# Reshaping a nanobody interface with a phage baseplate plug protein

The target is a phage baseplate plug family protein from Serratia fonticola.

Target sequence: MNIREIPLTPVNQQFTISLGEKVVNMRILWRDAAGWVLDLTDETGGMLAAGLPLVPGANLLGQFRHLGINGMLVIASDVVAEEYPTQNNLGISSHLYFVEV

Starting nanobody, numbered sequentially along the chain: EVQLVESGGGLVQPGGSLRLSCAASGVTFSNSAMGWFRQAPGKGREFVATHIDTDLPTRTNYADSVKGRFTISRDNAGNSVYLQMNSLRAEDTAVYYCLFVKKNYGQIGGSPSYWGQGTQVTVSS

The two are predicted to dock like this:
């Protein structure tokens, strides 16, 4: 089991990353009412998953097992009082992890 | 123990330049993010720039308000990051804080963040 942080900052951002053996483009945007949301596209720009809220308590890819990504995306906070990602804490006290089996 | 010391702040005229430095001790840059936040009088801290150096390709990010004018960089040999601030404006007046965040591998959690004491930047005629 491999666990690694996907480093983020509290700004809209987009980058290419390998999640297991699958190369994806990860886009993270602030959506006022929804908070931080994640979109995944493949190497050709094809949409894999869209509008995934960065929230604690579950595998963000739980409904996307068909994508062939052998792992989980998990949000966790180092600060009990700051359970959810905010405009000020993303990548600072609130962290995105990839957990590979 | 991790300590962050900012320097390079001061008084500068509009259109001028300053170079901020942040020296980190008790830490290595590998698997870390370093960056700058600022706080203007009567406002909360706001993001300025980060330099992320992990097992992923190195990334830098900038707030829209400073993009094209500010550049974050790292000393190749040391635990220092720099913020080159060009074309300074009155609205850049703030206390600038250095930030260091460890990035964790092998476990969830335990990614502490550290802040410097701040350095004042004043842009005024």
């Amino acid at each position: 089991m491999n666990i690694r942080e996907i480093p983020l900052t509290p700004v809209n951002q987009q980058f290419t990353i390998s999640l297991g053996e699958k190369v994806v483009n990860m886009r993270i945007l602030w959506r006022d009412a929804a908070g931080w949301v994640l979109d995944l596209t493949d190497e050709t720009g094809g949409m894999l998953a869209a509008g995934l809220p960065l929230v604690p308590g579950a595998n963000l890819l739980g409904q996307f097992r068909h994508l062939g990504i052998n792992g989980m995306l998990v949000i966790a906070s180092d600060v009990v009082a700051e359970e959810y990602p905010t405009q000020n804490n993303l990548g600072i006290s609130s962290h995105l992890y990839f957990v590979e089996v | 123990e991790v300590q962050l010391v900012e320097s390079g702040g001061g008084l500068v005229q509009p259109g001028g330049s300053l170079r901020l430095s942040c020296a980190a001790s008790g830490v290595t840059f590998s698997n870390s993010a370093m960056g700058w936040f600022r706080q203007a009088p009567g406002k909360g801290r706001e993001f300025v720039a980060t330099h992320i150096d992990t097992d992923l390709p190195t990334r830098t990010n900038y707030a829209d308000s400073v993009k094209g004018r500010f550049t974050i960089s790292r000393d190749n040999a040391g635990n220092s990051v720099y913020l080159q601030m060009n074309s300074l404006r009155a609205e850049d007046t703030a206390v600038y804080y250095c930030l260091f965040v460890k990035k964790n591998y092998g476990q969830i959690g335990g990614s502490p963040s550290y802040w410097g004491q701040g350095t004042q930047v004043t842009v005024s005629s």

All structures and binding effects described here were computed, and none were measured.

## CDR2 and CDR3 along the target's N-terminal stretch

The first design combined Asp55Asn and Arg59Ser in CDR2 with Gly110Thr and Pro112Arg in CDR3, and came out far behind the start in the prediction. Arg59 had hydrogen-bonded to target Gln13 and the Pro7 backbone while resting against Phe15. Serine probably lacked that reach, but the variant could not be placed reliably, and no single change could be blamed.

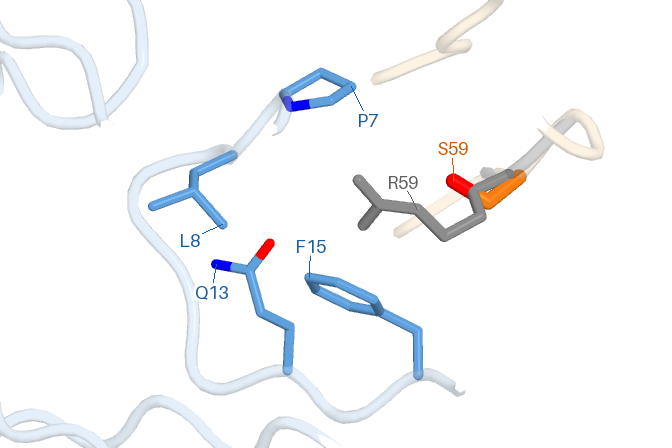
Arg59Ser near target Pro7, Gln13 and Phe15, with the variant overlaid on the earlier pose (old side chain gray, new one orange, target residues blue). These views use one predicted model apiece and draw its polar contacts as dashes; the description keeps to bonds found in a majority of the models.

Leu56Thr in CDR2, with Leu99Pro, Gly110Ser and Ser111Asn in CDR3, also fell far behind in the prediction. Leu56 had lain against target Pro7 and Ile17, and Leu99 against Ile92. Ser111 had hydrogen-bonded to target Glu5, and the backbones of Gly110 and Ser111 to Asp78. No dependable pose emerged to show which change mattered.

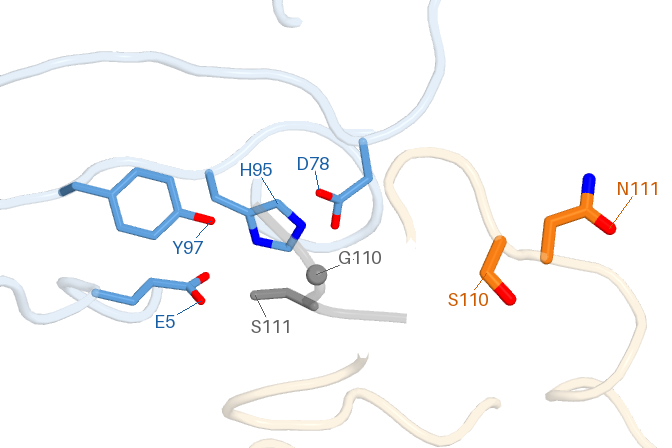
Ser111Asn and Gly110Ser near target Glu5, Asp78 and His95, with the variant overlaid on the earlier pose.

Tyr105Pro, in CDR3, came out level in the prediction. Tyrosine had leaned on target Arg4, whereas proline only grazed Ile3, so that aromatic contact appeared dispensable.

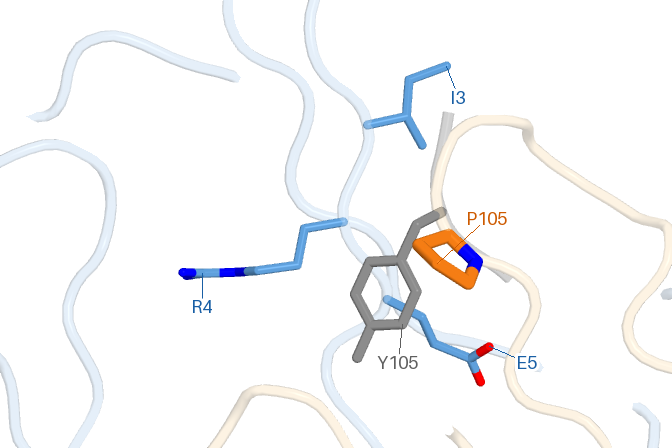
Tyr105Pro beside target Ile3, Arg4 and Glu5.

The CDR3 change Gly109Trp came out behind in the prediction. Glycine's backbone had hydrogen-bonded to target Tyr97. Tryptophan lost that bond and merely brushed Ser77, Asp78 and Tyr97, while the Ile108 backbone bonded to Tyr97 instead. The bulky ring may have shifted the loop without finding a surface to cover.

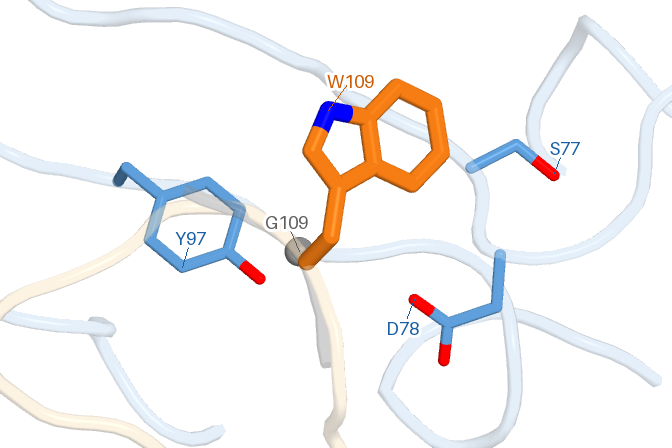
Gly109Trp beside target Ser77, Asp78 and Tyr97.

Ser113Ala, further along CDR3, left the prediction about even. Both small side chains only skimmed target Ile92, suggesting that the hydroxyl had contributed little.

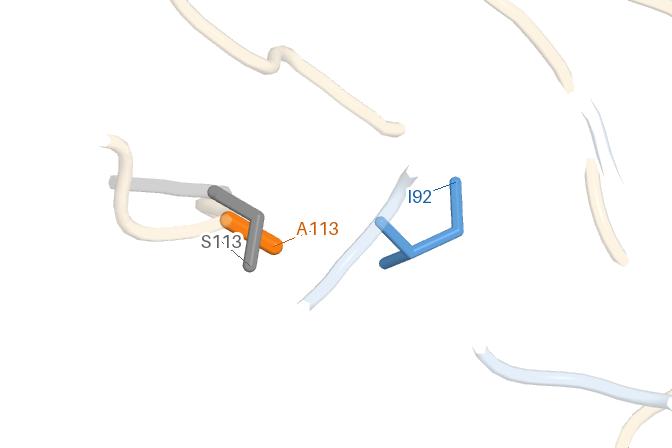
Ser113Ala beside target Ile92.

Arg59Trp put the next design far behind in the prediction, and no trustworthy complex was found. This time the CDR2 arginine had been replaced alone. A rigid indole presumably could not reproduce the way its flexible chain and guanidinium group engaged target Phe15, Gln13 and the Pro7 backbone together.

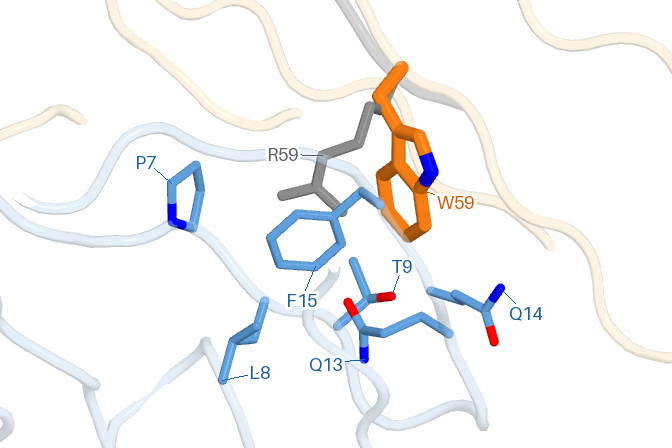
Arg59Trp near target Pro7, Gln13 and Phe15, with the variant overlaid on the earlier pose.

## The surface around target Glu5 and Ile92

Lys103Tyr, in CDR3, came out ahead in the prediction and became the working design. Lysine had lain across target Glu5 and Pro7, forming a salt bridge with Glu5 and a hydrogen bond to the Gly91 backbone. Tyrosine kept only the packing, and contacts from Leu56 to target Pro7 and from Val101 to target Ile92 also faded. These losses did not explain the gain, but a flat ring may have fitted this surface better than a flexible, charged chain.

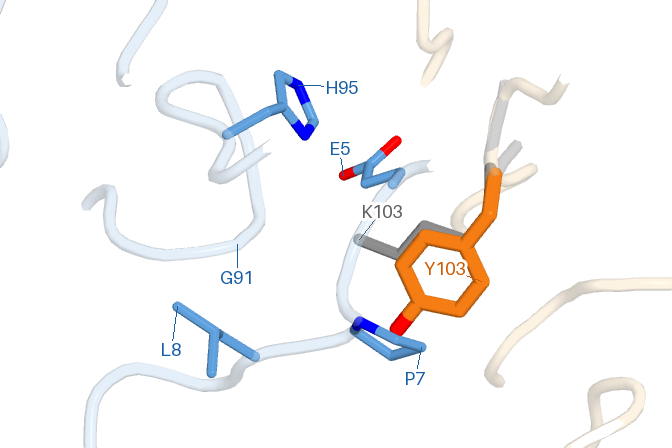
Lys103Tyr near target Glu5, Pro7 and Gly91.

With Tyr103Arg, the prediction dropped far behind the working design. The ring that had covered target Glu5 and Pro7 was gone, and no credible pose remained. A positive charge near Glu5 was evidently not enough, though why arginine fared so poorly when lysine had held a pose was unclear.

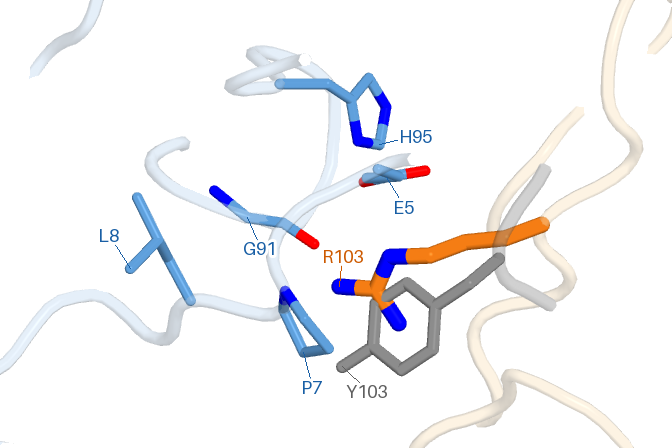
Tyr103Arg near target Glu5, Pro7 and Gly91, with the variant overlaid on the earlier pose.

Leu56Phe in CDR2, together with Tyr105Trp, Ser111Arg and Ser113Asp in CDR3, finished level in the prediction. Phe56 added target Arg4 and Pro7 to leucine's contact with Ile17, and Trp105 rested on Arg4 as tyrosine had. Arg111 exchanged serine's hydrogen bonds to target Glu5, Tyr97 and Asp78 for a salt bridge with Glu5 and hydrogen bonds to His95 and the Gly91 backbone. Asp113 stayed at the margin of target Ile92. Gains and losses may have cancelled, and none of the changes was kept.

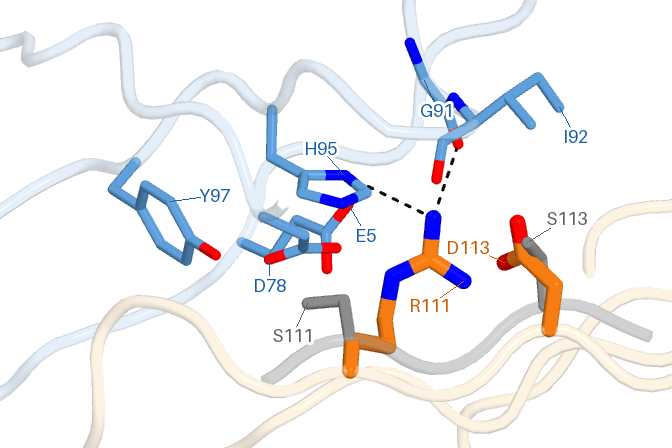
Ser111Arg and Ser113Asp near target Glu5, Asp78, Gly91, Ile92 and His95.

The next design joined Thr50Asp in CDR2 to Val101Ile, Tyr105Pro and Ser113Lys in CDR3. It moved ahead in the prediction, and all four changes entered the working design. Asp50 added a hydrogen bond to threonine's packing on target Thr9, which framework Asn61 now also pressed against. Lys113 reached much further than serine, forming a salt bridge with target Asp78, lying along Ile92 and hydrogen-bonding to its backbone.

Ile101, like valine, hardly met target Gly91 and Ile92, and Pro105 again gave up target Arg4. Gly110 lost its backbone bond to target Asp78, and Ser111 its packing on target His95. Asp50 and Lys113 were plausible sources of the gain, but neither was tested alone.

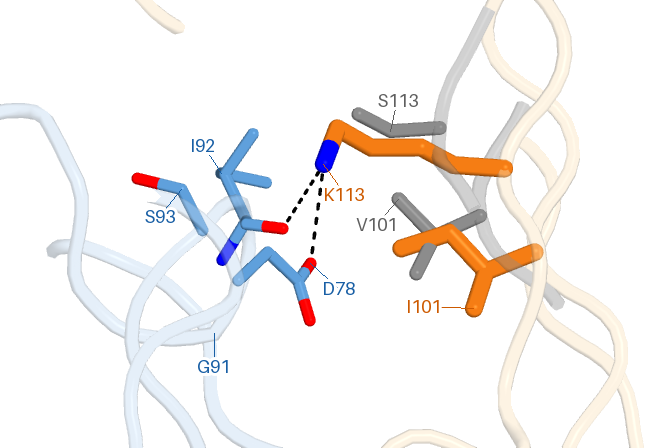
Ser113Lys and Val101Ile near target Asp78, Gly91 and Ile92.

## CDR3 against target Tyr97

Ile108Arg came out far behind in the prediction. Isoleucine had sat against the ring of target Tyr97, which arginine scarcely reached. A new hydrogen bond from the Gly110 backbone to Tyr97 did not compensate, suggesting that the site needed a nonpolar side chain.

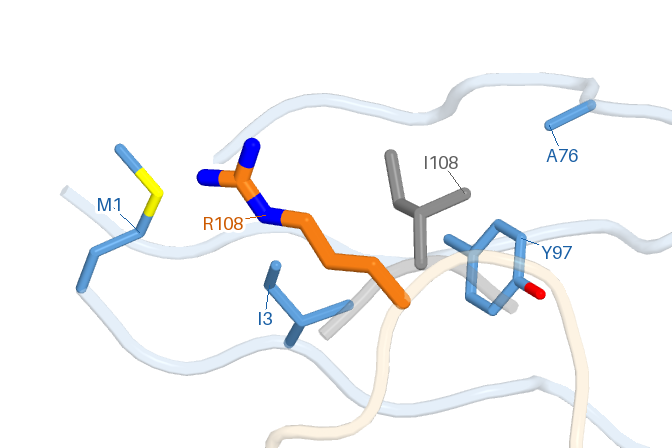
Ile108Arg near target Ile3, Ala76 and Tyr97.

Ile108Ser likewise trailed far behind in the prediction. Serine left target Tyr97 and only grazed Ile3, while the same Gly110 bond appeared. Since a small polar residue suffered as the long charged one had, lost hydrophobic packing was the likely common cause.

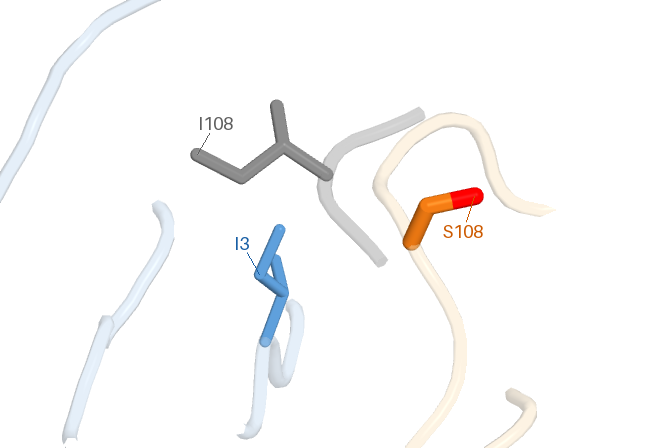
Ile108Ser beside target Ile3, with the old binder overlaid on the new pose.

Ile108Val landed behind in the prediction, though by less. Valine still rested on target Tyr97, but with one carbon fewer it probably filled the space less completely. Isoleucine stayed in the working design.

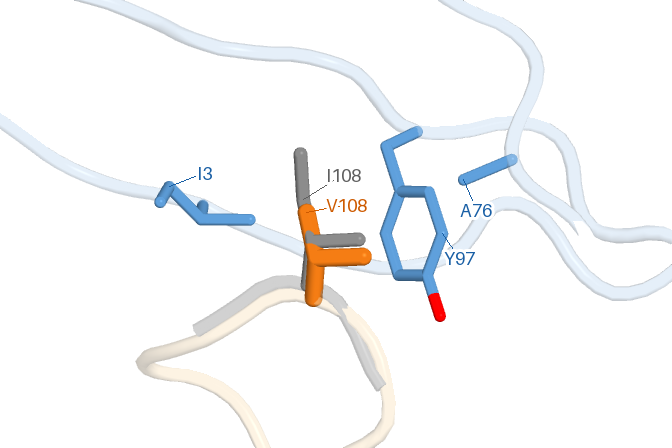
Ile108Val near target Ile3, Ala76 and Tyr97.

## The surface around target Pro7

Leu56Phe, now made alone in CDR2, drew level in the prediction. Leucine had touched target Ile17, and phenylalanine spread over Arg4, Ile6 and Pro7 as well. The wider footprint brought no predicted benefit, so leucine was retained.

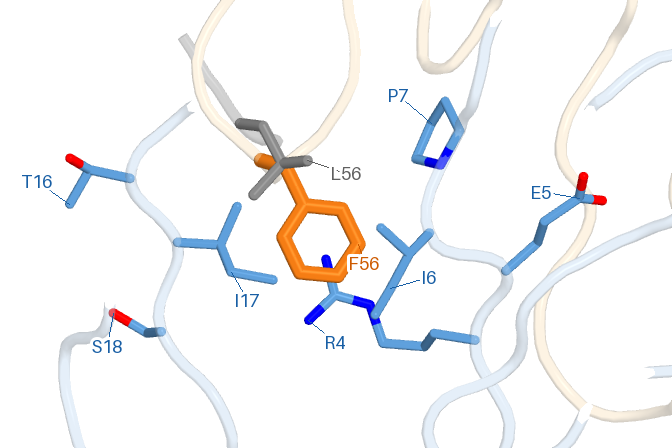
Leu56Phe near target Arg4, Ile6, Pro7 and Ile17.

At the neighbouring position, Pro57Thr came out ahead in the prediction and joined the working design. Proline had only brushed target Thr16, whereas threonine settled against Pro7, and Leu56 gained a contact with target Arg4. Removing proline's backbone constraint may have let CDR2 sit closer.

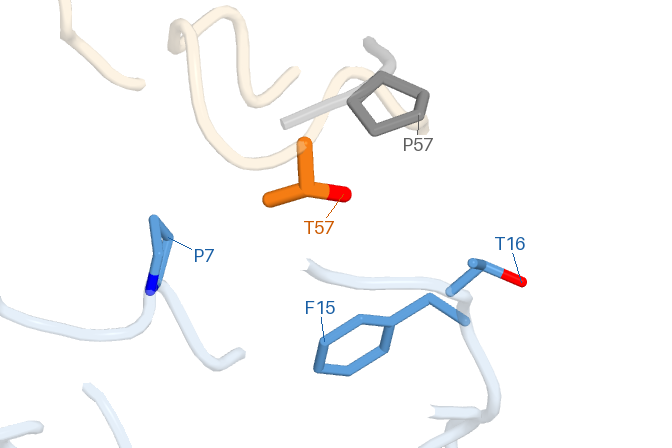
Pro57Thr near target Pro7, Phe15 and Thr16.

Tyr103Ile, in CDR3, fell behind in the prediction. Isoleucine still touched target Glu5 and Pro7, Leu99 and Ile101 gained packing on target Ile92, and the Gly110 backbone bonded to target Asp78 again. The contacts therefore did not account for the drop. Alongside the lysine and arginine results, it suggested a preference for tyrosine's ring over either charge or simple hydrophobicity.

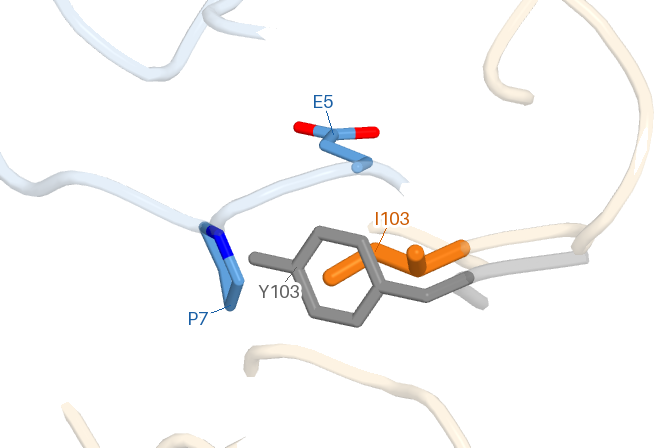
Tyr103Ile beside target Glu5 and Pro7.

A design with Leu56Ile and Arg59Lys in CDR2 and Tyr103Lys and Gly110Pro in CDR3 ended far behind in the prediction. Ile56 kept leucine's contacts. Lys59 preserved arginine's hydrogen bonds but left target Phe15, while Lys103 regained its links to target Glu5 and Gly91 but left Pro7. Pro110 leaned on target Asp78, where glycine had only skimmed Tyr97.

Elsewhere, Gly106, Ser111 and Lys113 lost hydrogen bonds to target Ile3, Glu5 and Ile92, respectively. Leu99 and Ile101 gained packing on Ile92, and the Ser111 backbone bonded to Asp78. Giving up Tyr103 probably contributed to the drop, but the changes could not be separated.

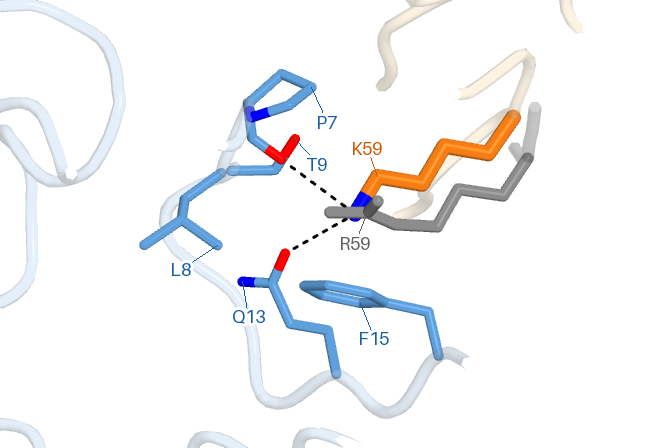
Arg59Lys near target Pro7, Gln13 and Phe15.

## CDR3 beside target Ala76 and Ser77

Gly109Leu came out even in the prediction and was not kept. Leucine preserved glycine's backbone bond to target Tyr97 and added packing on Ala76 and Ser77. Pro105 also met target Arg4, and the Gly110 backbone bonded to target Asp78. Unlike tryptophan, leucine seemed to fit without disturbing the Tyr97 bond, although its extra contacts earned nothing.

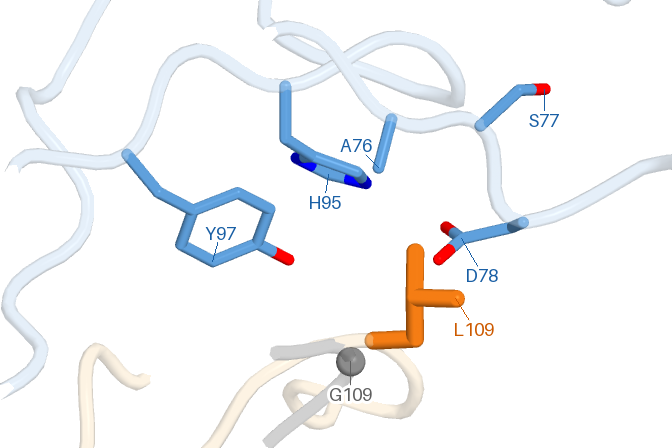
Gly109Leu near target Ala76, Ser77 and Tyr97.

## The resulting interface

The best design overall carried Thr50Asp, Pro57Thr, Val101Ile, Lys103Tyr, Tyr105Pro and Ser113Lys. It came out far ahead of the start in the prediction, with a confidently modelled interface.

Final sequence: EVQLVESGGGLVQPGGSLRLSCAASGVTFSNSAMGWFRQAPGKGREFVADHIDTDLTTRTNYADSVKGRFTISRDNAGNSVYLQMNSLRAEDTAVYYCLFIKYNPGQIGGSPKYWGQGTQVTVSS

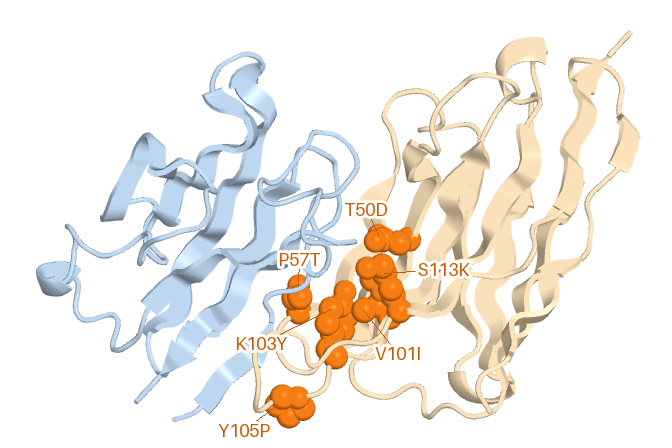
The whole final complex, with the target pale blue, the binder pale orange and side chains that differ from the start as orange spheres.

The predictions favored three binder side chains most clearly: arginine at 59 to span target Pro7, Gln13 and Phe15, tyrosine at 103 over Glu5 and Pro7, and isoleucine at 108 against Tyr97. They also favored threonine over proline at 57, beside Pro7. Aspartate at 50, bonding to target Thr9, and lysine at 113, pairing with Asp78, were supported only as part of a group.

Around these, framework Phe37 covered target Ile92, and Phe47 and Asn61 met the target's Thr9 to Val11 loop. The backbones of Gly106 and Gly109 bonded to target Ile3 and Tyr97. Positions 56 and 105 tolerated some variety.

The predictions argued against tryptophan at 59 or 109, against charged residues or isoleucine in place of Tyr103, and against anything polar or smaller at 108. They gave no reason to add bulk merely to touch more of the target.